# Nanobody edits against a tRNA methyltransferase

Target, tRNA (guanine-N(7)-)-methyltransferase from a Bacteroidota bacterium: MLTFVGQKLHFPMARKKQRKKDAFFTLPNTFDRKDKKAGSWQEAFARPQPLTLELGCGKAEFSLGMAARYPERNFLGIDLKPDRLHDAAQRALARGLENVAFLCLNLLELDQYFAENEAAEIWITFPDPFPKSRQAKHRMVNPPFLRQYRQVLAPEGTLYYKTDNLDLFHYSLEVFVREPGLHLQALSFDLHADEQVPDFARIETHYEQKFREMGTRINFAAMRFVAP

Starting binder, a nanobody of 118 residues: QVQLVESGGGLVRPGGSLRLSCAASGSTKIFYAMGWYRQAPGKQRELVARIEYGGSADYADSVKGRFTISRDNAKNAVYLQMNSLKPEDTAVYYCNAQWLVRRGLEYWGQGTQVTVSS

The site includes target residues F25 to F31, a helix and adjoining loop from Q42 to P48, and a region running from the helix at L93 to the loop at E98. The nanobody's CDR1 and CDR2 loops lie near target P28 and L93, while CDR3 reaches target N29, E43, A44 and E98.

All structures are predictions, and the outcomes are computed from their interfaces rather than measured. Each candidate is made from the current lead, the best design so far, and compared with it. Numbering is sequential along each chain and follows no antibody scheme.

## CDR1 and CDR2 around target P28 and L93

F31Y, in CDR1, decreases predicted affinity sharply. The original phenylalanine only grazes target P28, and the tyrosine candidate cannot be placed reliably on the target. The edit adds just a hydroxyl group, and so light a contact does not explain the size of the loss.

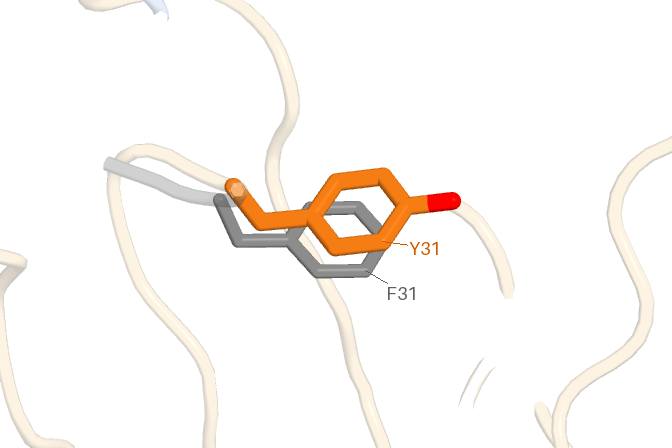
F31Y is shown with the old side chain in gray and the new one in orange; target residues, blue in other close-ups, are too distant to be drawn. These views use one predicted model apiece and draw its polar contacts as dashes; the text counts only contacts that most of the models share.

With G54M, in CDR2, predicted affinity decreases. The glycine lightly touches target L93 and A94, while the methionine candidate has no dependable binding geometry. There may be too little room beside this helix for a long side chain, or the loop may need the backbone freedom of glycine.

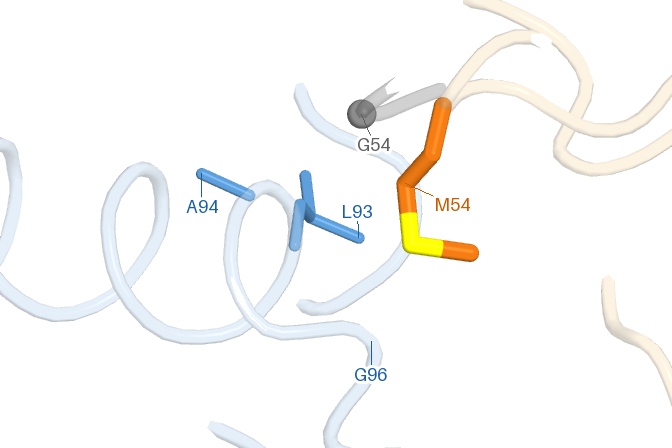
G54M is shown with target L93, A94 and G96.

The CDR1 edit Y32L produces a large decrease in predicted affinity. The tyrosine rests against target P28 and L93 and forms a hydrogen bond with target E98. With leucine, the modelled complex is uncertain. Leucine is hydrophobic but has neither the flat ring nor the hydroxyl, so it probably sacrifices both packing and polar recognition.

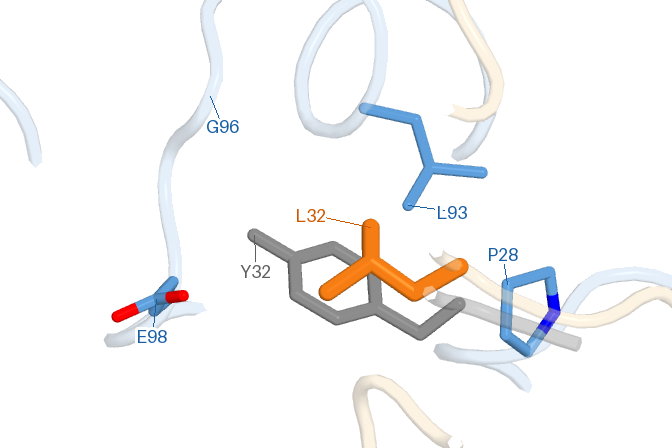
Y32L is shown with target P28, L93, G96 and E98.

Predicted affinity decreases steeply for Y53M, in CDR2. The tyrosine covers a nonpolar patch formed by target L27, P28 and L93, and no reliable arrangement emerges once it is replaced. A flexible methionine is plausibly a poor substitute for a broad, rigid ring on this surface.

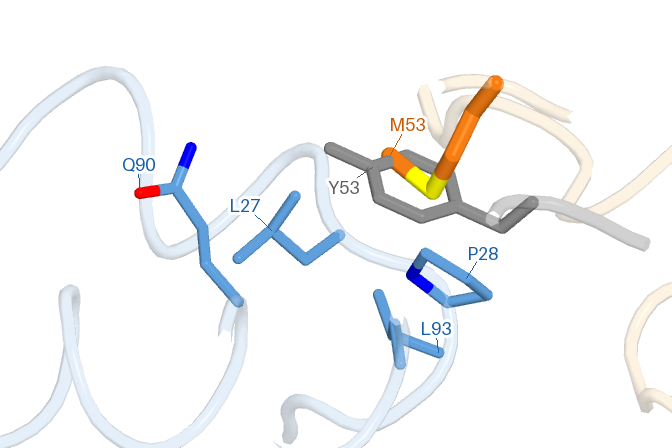
Y53M is shown with target L27, P28, Q90 and L93.

I30L, in CDR1, also decreases predicted affinity by a wide margin. The isoleucine lies against target T26, and their backbones share a hydrogen bond. The leucine candidate's placement is unresolved. Because the two side chains are isomers, the result suggests that shape matters here: isoleucine branches next to the backbone, and leucine one carbon farther out.

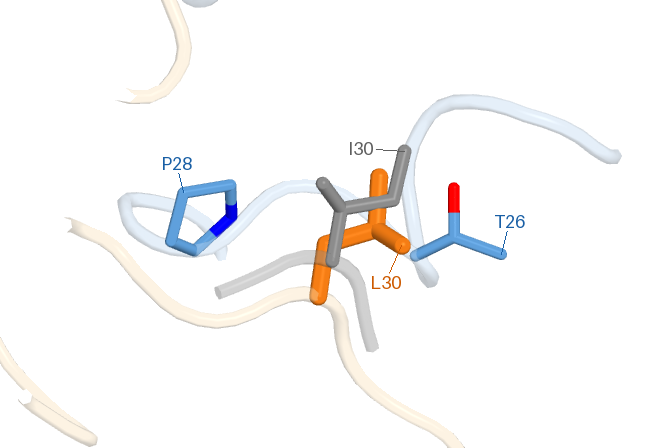
I30L is shown with target T26 and P28.

## CDR3 and the CDR1 contacts with the target backbone

R102M, in CDR3, decreases predicted affinity. The arginine skims target Q42, E43, F45, A46 and P48, whereas the methionine candidate gives no trustworthy contacts. The edit removes a positive charge near the acidic target E43, along with side-chain hydrogen-bond donors, and either could matter even in a loose contact.

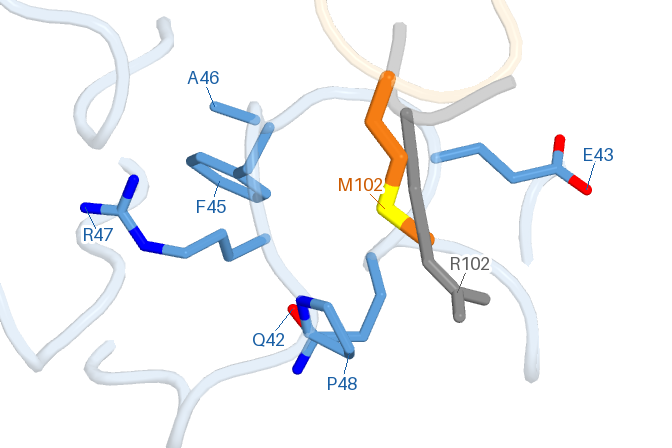
R102M is shown with target Q42, E43, F45, A46, R47 and P48.

For I30H, predicted affinity decreases. The complex is too uncertain to show whether the isoleucine's packing and backbone bond with target T26 survive. Histidine is flat and more polar and, like leucine, lacks the branch next to the backbone that may suit this part of CDR1.

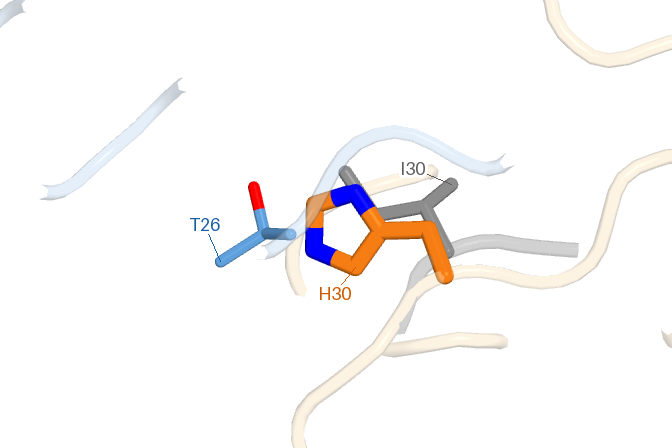
I30H is shown with target T26.

K29D, in CDR1, brings a large decrease in predicted affinity. The lysine forms hydrogen bonds to the backbone of target F25, L27 and T30, and also to the T30 side chain. The aspartate candidate has no well-defined position on the target. Lysine's long side chain can donate hydrogen bonds to backbone carbonyl oxygens, which a short, negative aspartate would be expected to repel.

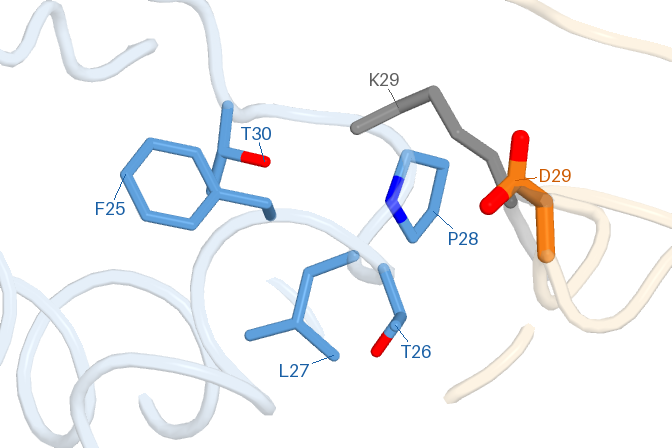
K29D is shown with target F25, T26, L27, P28 and T30.

Predicted affinity decreases with R102W. The arginine's light contacts between target Q42 and P48 give way to an uncertain complex. Neither tryptophan nor methionine matches arginine, which suggests that this CDR3 position benefits more from a charged, polar tip than from hydrophobic surface.

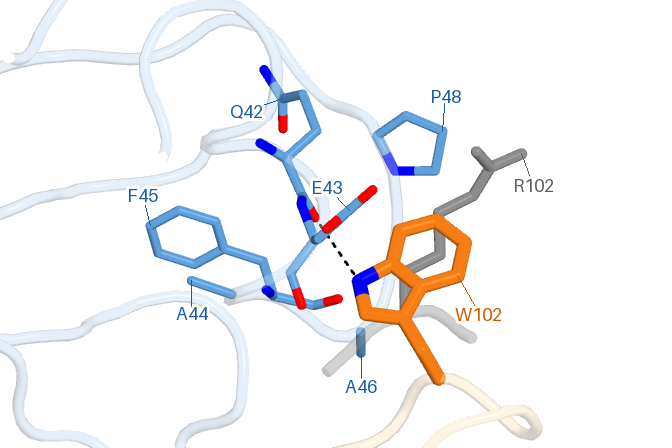
R102W is shown with target Q42, E43, A44, F45, A46 and P48.

W99Q, in CDR3, increases predicted affinity, and this candidate replaces the starting design as the current lead. The tryptophan has no consistent target contact, and the glutamine only brushes target P28. The larger changes involve its neighbours. Binder V101 now packs against target A46 and E98 and leaves E43, and binder R102 gains a hydrogen bond to the backbone of target Q42. Binder L100 loses its packing with target N29 and E98. The benefit is probably indirect, with the smaller, polar residue letting CDR3 settle differently.

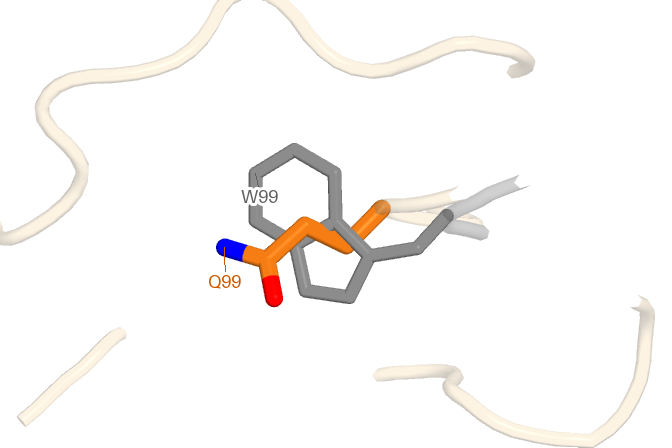
W99Q is shown, with no target residue near enough to be drawn.

## CDR1 and CDR2 beside target T26, L93 and E98

Adding T28L in CDR1 increases predicted affinity, making T28L/W99Q the current lead. Threonine and leucine both make only glancing contact with target T26, although binder R102 gains packing against target A46 elsewhere. The local contacts do not account for the improvement.

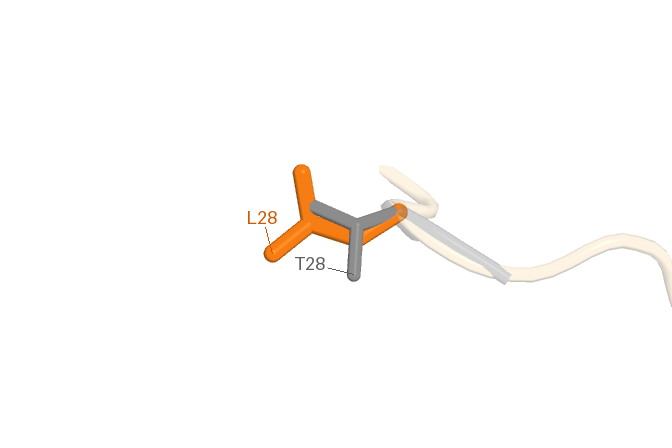
T28L is shown, with no target residue within drawing range.

I30M decreases predicted affinity relative to this lead. Methionine keeps the backbone hydrogen bond with target T26 but loses the isoleucine's packing there, and binder R102 no longer packs against target A46. Together with the leucine and histidine results, this points to a preference for isoleucine's shape that the backbone bond alone does not satisfy.

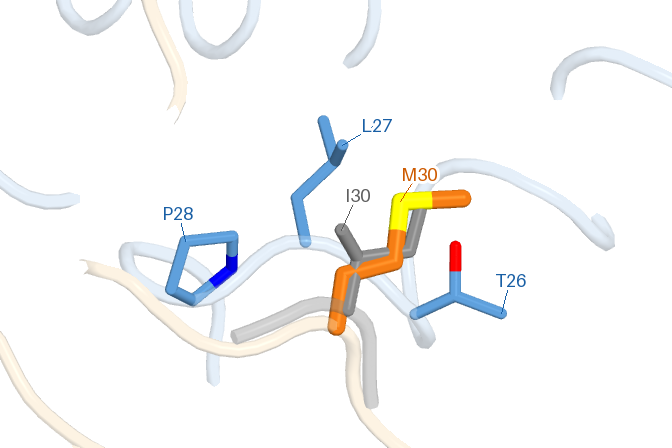
I30M is shown with target T26, L27 and P28.

With Y53A, predicted affinity decreases greatly. In the current lead the tyrosine sits against target L27 and L93, while alanine scarcely reaches target P28 and L93. Packing between binder R102 and target A46 is also lost. Since methionine fares badly here too, the aromatic side chain appears to provide coverage that neither aliphatic replacement can.

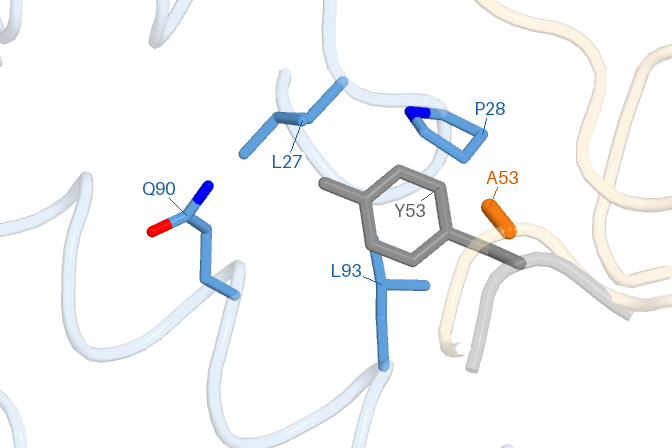
Y53A is shown with target L27, P28, Q90 and L93.

E52T, in CDR2, increases predicted affinity and is carried forward. The original glutamate lies close to target E98, putting like charges together, and the threonine has no persistent target contact. The gain most likely comes from relieving electrostatic repulsion.

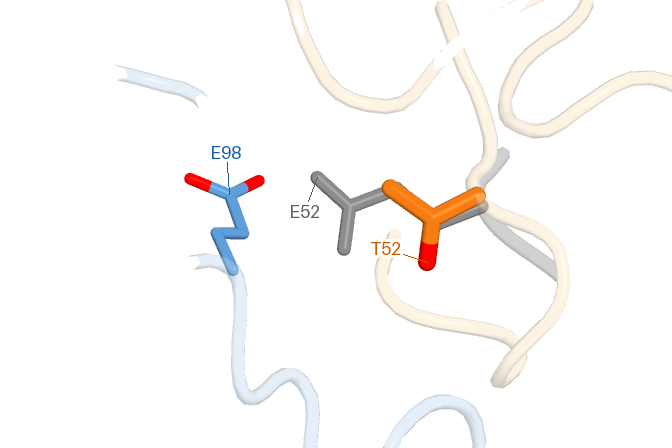
E52T is shown with target E98.

## The interface as a whole

The best design overall is T28L/E52T/W99Q, with a confidently modelled interface and a large increase in predicted affinity over the start.

Final sequence: QVQLVESGGGLVRPGGSLRLSCAASGSLKIFYAMGWYRQAPGKQRELVARITYGGSADYADSVKGRFTISRDNAKNAVYLQMNSLKPEDTAVYYCNAQQLVRRGLEYWGQGTQVTVSS

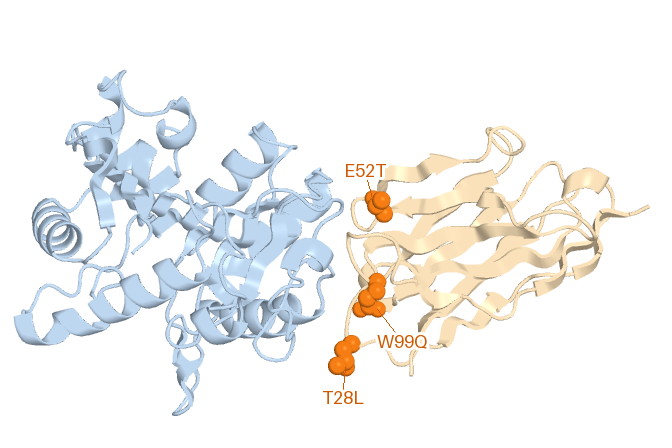
The final complex is shown with the target in pale blue, the binder in pale orange and the T28L/E52T/W99Q side chains as orange spheres.

The predictions favor a binder built around K29, I30, Y32 and Y53. Position 29 calls for a long, positive hydrogen-bond donor directed at the backbone of target F25, L27 and T30. Position 30 favors isoleucine against target T26. Tyrosines at 32 and 53 cover the surface around target P28 and L93, with binder Y32 also bonding to target E98.

In the final CDR3, L100 packs against target F31 and V101 against target F45, A46 and E98, although neither binder position is tested by an edit. Arginine is favored at 102, where it bonds to the backbone of target Q42 and lies against target E43 and F45.

The predicted gains come from binder positions with little direct contact: leucine at 28, neutral threonine at 52 and glutamine at 99. The predictions argue against negative charge at binder positions 29 and 52, loss of the tyrosine at 32 or 53, and hydrophobic replacements at 102. They also disfavor methionine in place of G54 and even the conservative edits F31Y and I30L.